Student: The target is a PqqD family protein from the TACK group.

Target sequence: MESGEVPGPRWNEVYRKKGVEVGVDKGDFIIAVDEERAYALAPAVYYVWSMCDGETSIGKIVENIAQNIEEEIDINTLYNAVVDIIDKLVEVSLLEKVS

Starting nanobody: QVQLVESGGGLVQAGGSLRLSCAASGRIRDNLLMAWFRRAPGKEREFVAAILASTGYTYYTDSVKGRFTISRDHAKNTVSLQMNSLRPEDTAVYYCAAIEIVGIDGEPVASWGQGTRVTVSA

Tutor: All the structures and binding effects here come from computation rather than measurement.

Student: The binder's S54, in CDR2, hydrogen-bonds to target D25, and its I104, in CDR3, rests against target Y39 and K88. What does S54→W/I104→Y do?

Tutor: Predicted affinity is far lower than for the starting design, which remains our template. No reliable binding arrangement emerges. Either large aromatic ring might crowd its site, but their effects cannot be separated.

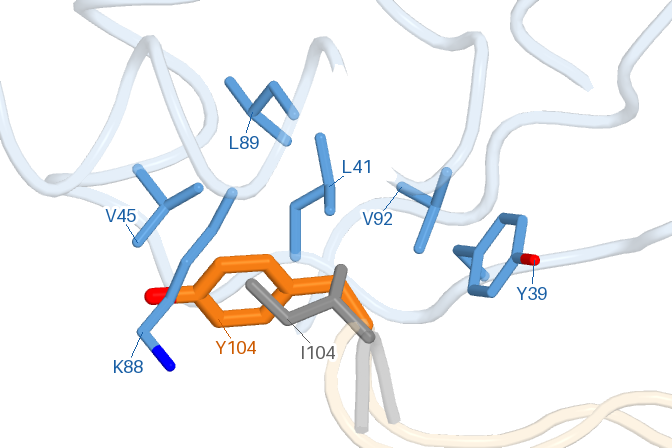
I104→Y near target Y39, K88 and V92, with the old side chain gray, the new one orange and target residues blue. Only one of the repeated predictions is pictured each time, with dashes for its possible hydrogen bonds; the discussion ignores those that don't recur across predictions.

Student: Binder L52 touches target G23 and I30, while I101 touches target I30 and A40. How about L52→Q/I101→V?

Tutor: This variant is predicted to bind more weakly. V101 keeps both partners and binder P108 gains contact with target Y39, but Q52 only grazes the surface. A polar amide and a shorter side chain probably cover the hydrophobic target I30 less well.

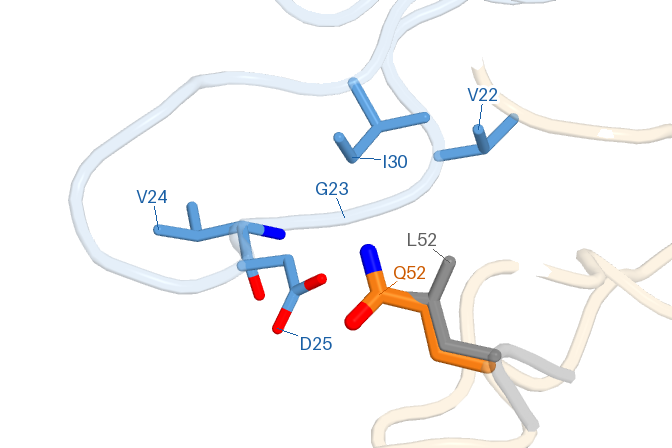
L52→Q beside target V22 through D25 and I30.

Student: Binder P108 lies against target R37. What if it changes along with I104, the partner of target Y39 and K88, in I104→M/P108→W?

Tutor: Predicted affinity is much lower, and the binder cannot be placed with confidence. Losing proline's rigidity, adding tryptophan's bulk or introducing a flexible methionine could each unsettle CDR3.

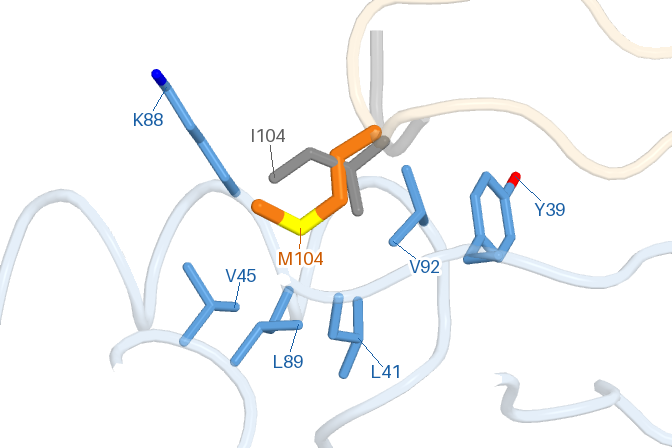
I104→M among target Y39, L41, K88 and V92.

Student: Binder Y57 only brushes target V24. V102 forms backbone hydrogen bonds with target A38 and A40 and touches target Y39. What happens with Y57→S/V102→P?

Tutor: It is predicted to bind far more weakly, with no dependable complex. V102 pairs with a target strand, and proline lacks the backbone NH for that pairing. This is the likely cause, though losing Y57 may contribute.

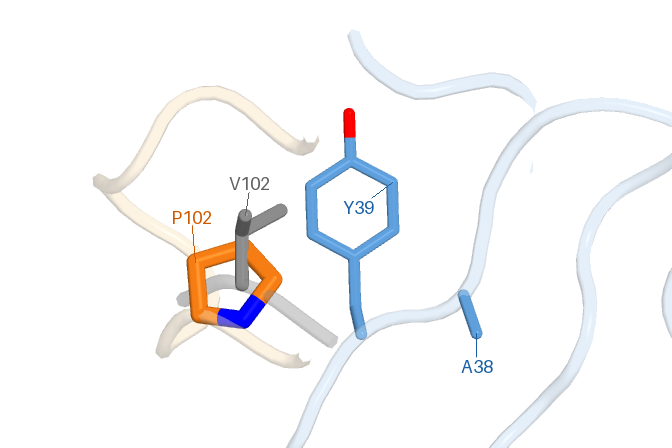
V102→P next to target A38 and Y39.

Student: And T55→S, where the binder's threonine lightly touches target V24 and D25?

Tutor: Predicted affinity is about the same, so the template stays. Serine just reaches target V24, and the threonine's methyl group seems to contribute little.

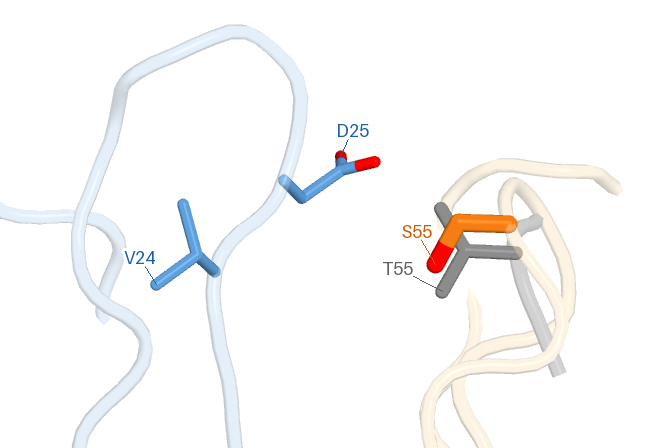
T55→S beside target V24 and D25.

Student: Binder E100 has similarly faint contact, with target A38. What about T55→N/E100→R?

Tutor: Predicted affinity is higher, and this variant becomes the template. N55 hydrogen-bonds to target D25 and the backbone of target V24, while R100 stays peripheral. The amide's bonds may help, as may swapping a negative charge for a positive one near an acidic target. Neither replacement can take sole credit.

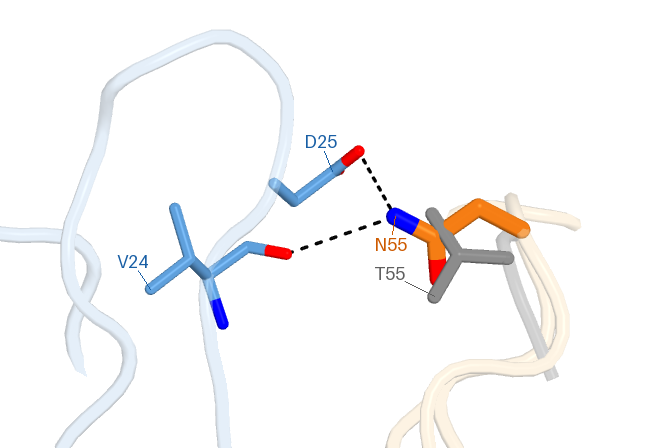
T55→N with target V24 and D25.

Student: In this template, I104 contacts target Y39, K88 and V92. What does I104→V do?

Tutor: It leaves predicted affinity essentially unchanged, and I104 is kept. Valine retains target Y39 and K88 but loses V92, suggesting that a smaller branched side chain covers what matters here.

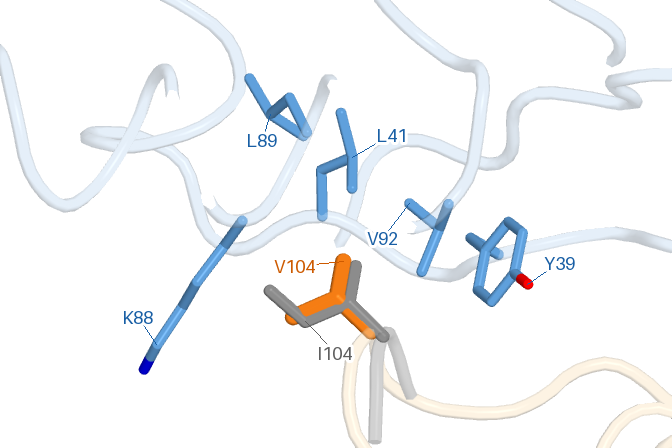
I104→V near target Y39, K88 and V92.

Student: Suppose that position changes together with I101, which sits on target I30 and A40, in I101→Y/I104→Q?

Tutor: The variant is predicted to bind much more weakly, and its placement is uncertain. Tyrosine may be too bulky at 101, and glutamine may be too polar for the patch beneath 104.

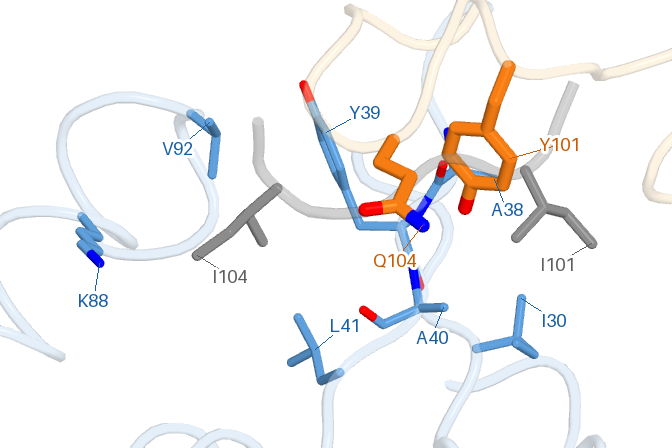
I101→Y/I104→Q laid onto the template's pose, with target I30, Y39, A40 and K88.

Student: Binder R100 hardly reaches target A38. How does R100→P fare?

Tutor: Predicted affinity is lower. Proline makes the same marginal contact, so the contacts do not explain the loss. It may constrain the backbone leading into binder I101 and V102.

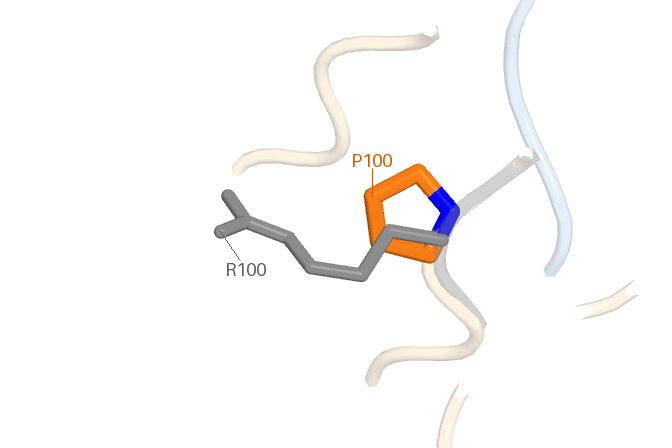
R100→P, with no target residue close enough to be drawn.

Student: Binder A110 sits against target E36. What about A110→Y?

Tutor: This single replacement makes predicted affinity far lower and leaves no trustworthy pose. There is probably room for a methyl group beside that target loop, but too little for an aromatic ring.

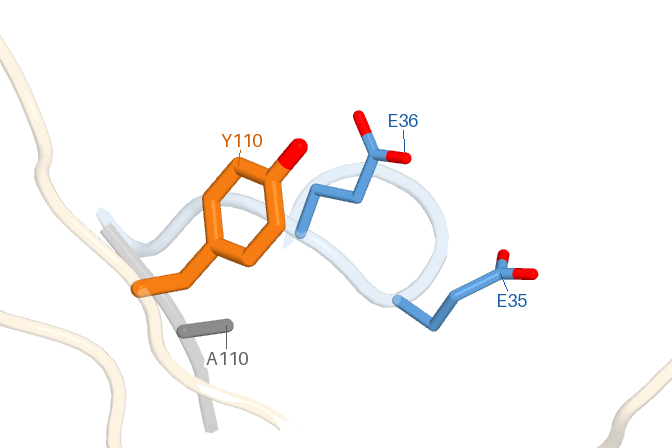
A110→Y beside target E35 and E36.

Student: Binder Y59 touches target V22, and V102 still pairs with target A38 and A40 while touching Y39. What comes of Y59→I/V102→G?

Tutor: It is predicted to bind far more weakly, and the complex is poorly defined. Glycine can make backbone hydrogen bonds, but it offers target Y39 no side chain and may loosen the pairing. Losing the ring at 59 could also matter.

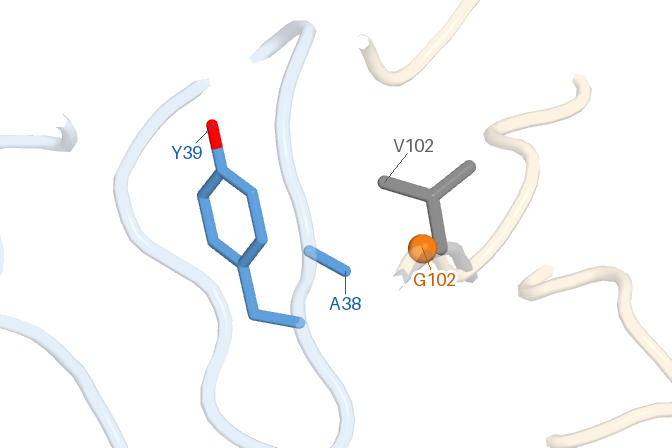
V102→G alongside target A38 and Y39.

Student: What if I101→W/V102→Y replaces both the residue on target I30 and A40 and its strand-pairing neighbour?

Tutor: Predicted affinity is much lower. W101 spreads over target D25, I30, A38, Y39 and A40. Y102 keeps the backbone bond to target A40, but loses the one to A38 and the packing against Y39. The large rings seem to distort the pairing, at a cost their extra contacts do not repay.

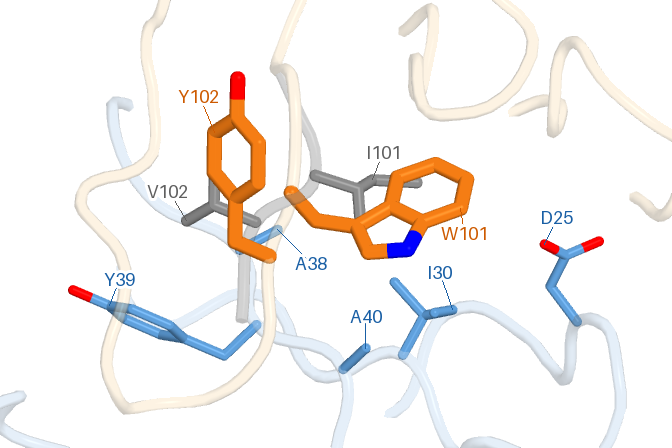
I101→W/V102→Y with target D25, I30 and A38 through A40.

Student: With binder L52 on target G23 and I30, and P108 on target R37, what does L52→M/P108→Q give?

Tutor: A variant predicted to bind much more weakly. Both positions keep their partners, and Q108 adds a hydrogen bond to target Y39, though binder Y57 loses contact with target G23. That hardly explains so large a drop. Greater flexibility at both positions is one possibility.

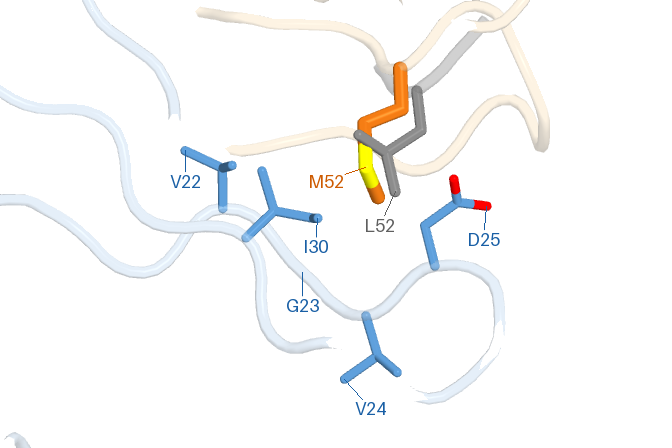
L52→M near target G23, D25 and I30.

Student: And L52→I alone, at that same contact with target G23 and I30?

Tutor: This is predicted to bind more tightly, so I52 joins N55 and R100 in the template. It keeps both partners and also reaches target D25. Isoleucine is the same size as leucine but branches nearer the backbone, so the gain probably comes from shape.

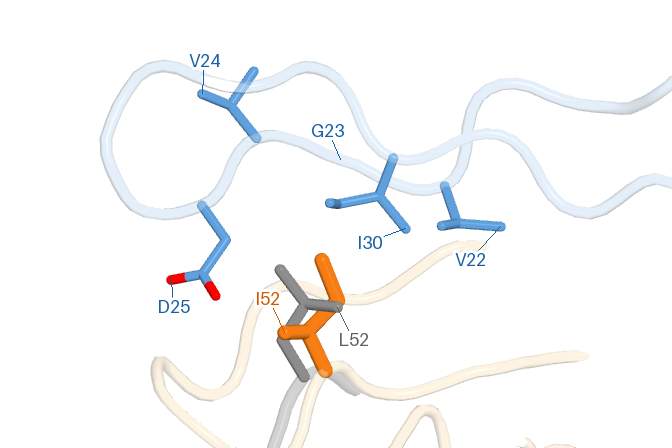
L52→I against target V22 through D25 and I30.

Student: How about V102→W/P108→A, changing the binder's contacts with target A38 through A40 and with target R37?

Tutor: Predicted affinity is far lower, and no convincing arrangement appears. Tryptophan may obstruct the strand pairing, while alanine may relax a loop shape that proline supports.

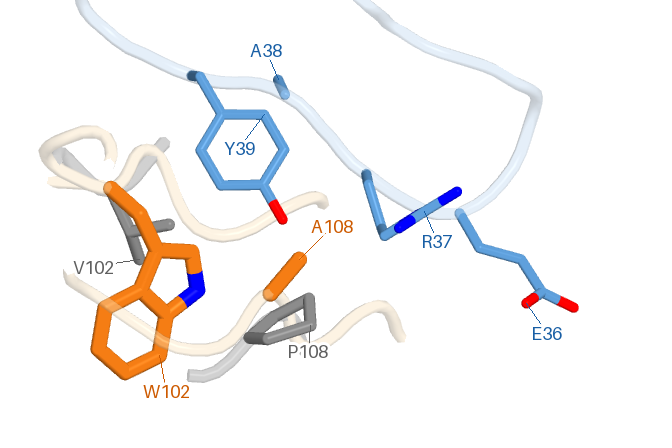
V102→W/P108→A beside target E36 through Y39.

Student: Binder Y57 now rests on target V22 and G23, and I99 on target E35, R37 and A38. What does Y57→F/I99→L do?

Tutor: Predicted affinity hardly moves, and the template stays. F57 only skims target G23 and V24, L99 contacts target E36 and A38, and binder L33 also reaches target A38. These conservative replacements seem to redistribute the packing without improving it.

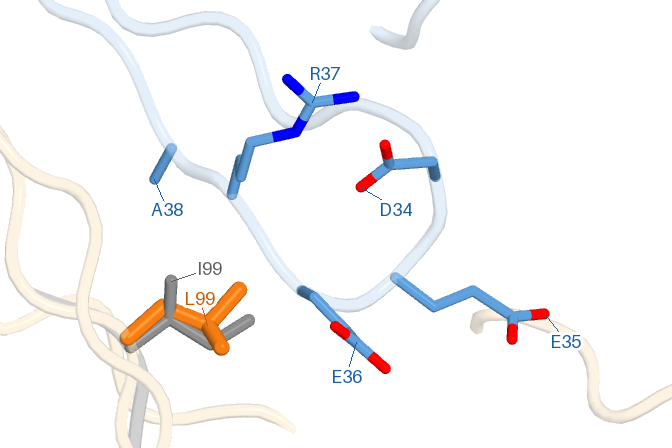
I99→L near target D34 through A38.

Student: Binder N55 hydrogen-bonds to the backbone of target V24, and Y59 covers target V20 and V22. What about N55→T/Y59→K?

Tutor: It is predicted to bind about as tightly, and neither replacement is carried forward. K59 keeps both partners, presumably through its hydrocarbon stem. T55 touches target D25 and Y57 gains target V24, while binder F47 loses target V20 and V22, and I52 loses target D25. The N55 hydrogen bond appears dispensable, unless lysine compensates for it.

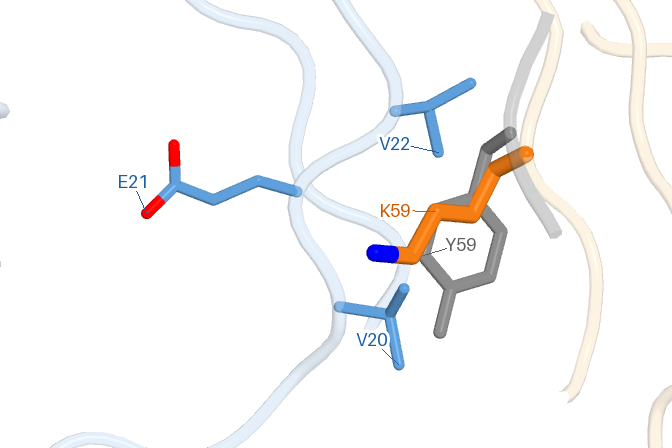
Y59→K beside target V20, E21 and V22.

Student: With R100 grazing target A38 and P108 against target R37, what happens in R100→G/P108→M?

Tutor: Predicted affinity is lower. The binder adopts a different pose, with M108 on target Y47 and I65 and G100 making no consistent contact. Adding glycine while removing proline may free CDR3 from the shape that fits the original site.

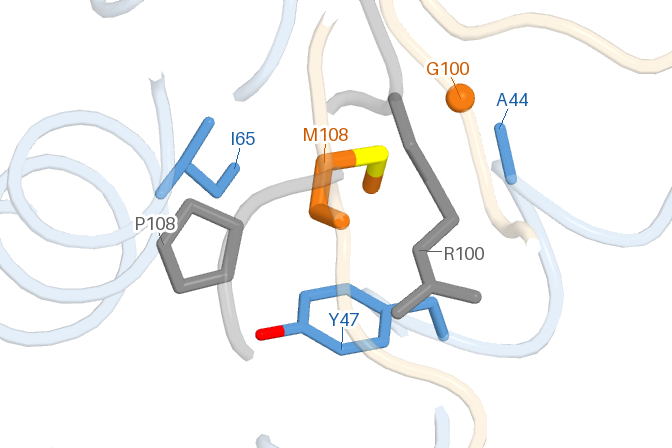
R100→G/P108→M with the old binder laid onto the new pose, near target A44, Y47 and I65.

Student: Binder S54 hydrogen-bonds to target D25, and V109 scarcely meets target E36. How does S54→R/V109→S fare?

Tutor: Predicted affinity is higher, making this the new template. R54 forms a salt bridge with target D25 and lies against target K26, while S109 remains marginal. Binder F47 loses target V22, and I52 loses target D25. The salt bridge plausibly outweighs those losses and the like charge of target K26, although S109 may contribute too.

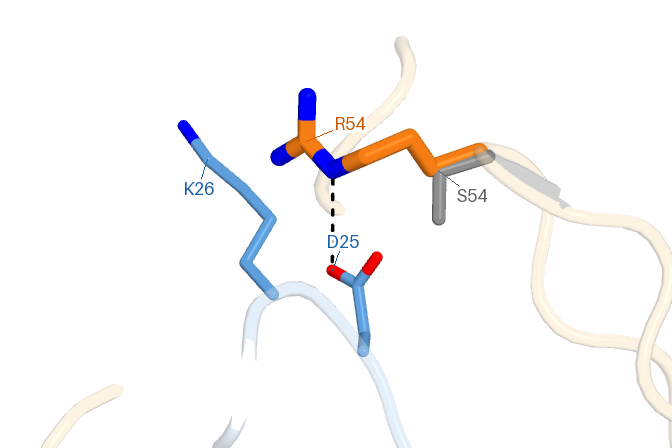
S54→R beside target D25 and K26.

Student: Which design comes out best overall?

Tutor: That one, carrying L52→I/S54→R/T55→N/E100→R/V109→S. It is predicted to bind far more tightly than the start, with a confidently modelled interface.

Final sequence: QVQLVESGGGLVQAGGSLRLSCAASGRIRDNLLMAWFRRAPGKEREFVAAIIARNGYTYYTDSVKGRFTISRDHAKNTVSLQMNSLRPEDTAVYYCAAIRIVGIDGEPSASWGQGTRVTVSA

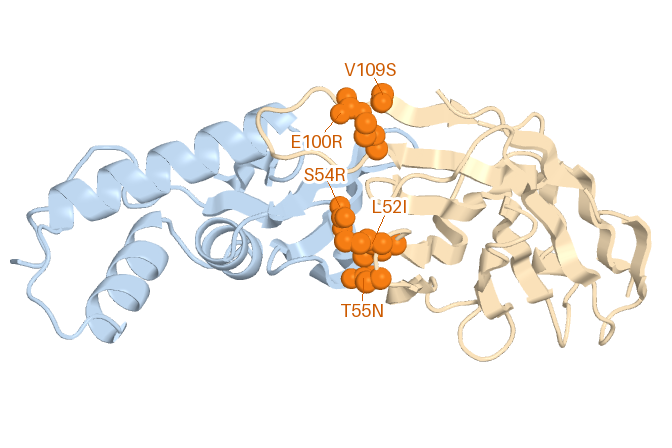
The whole final complex, with the target pale blue, the binder pale orange and side chains that differ from the start as orange spheres.

Student: So what does this target want from a binder?

Tutor: The predictions favor a CDR3 that pairs its backbone with target A38 and A40 through V102, supported by branched hydrophobic side chains: I101 on target I30 and A40, and isoleucine or valine at 104 on target Y39 and K88. They also favor keeping P108 against target R37 and the small A110 beside target E36.

In CDR2, they favor isoleucine at 52 over target G23 and I30. Arginine at 54 and asparagine at 55 appear to suit target D25 and the V24 backbone, though each gain comes with a second replacement. Binder positions 55, 57, 59 and 99 tolerate some variation.

The predictions argue against large aromatics at 101, 102, 104, 108 or 110, proline or glycine at 100 or 102, and giving up P108. Most of that evidence comes from paired replacements, so the clearest individual warnings are A110→Y and R100→P.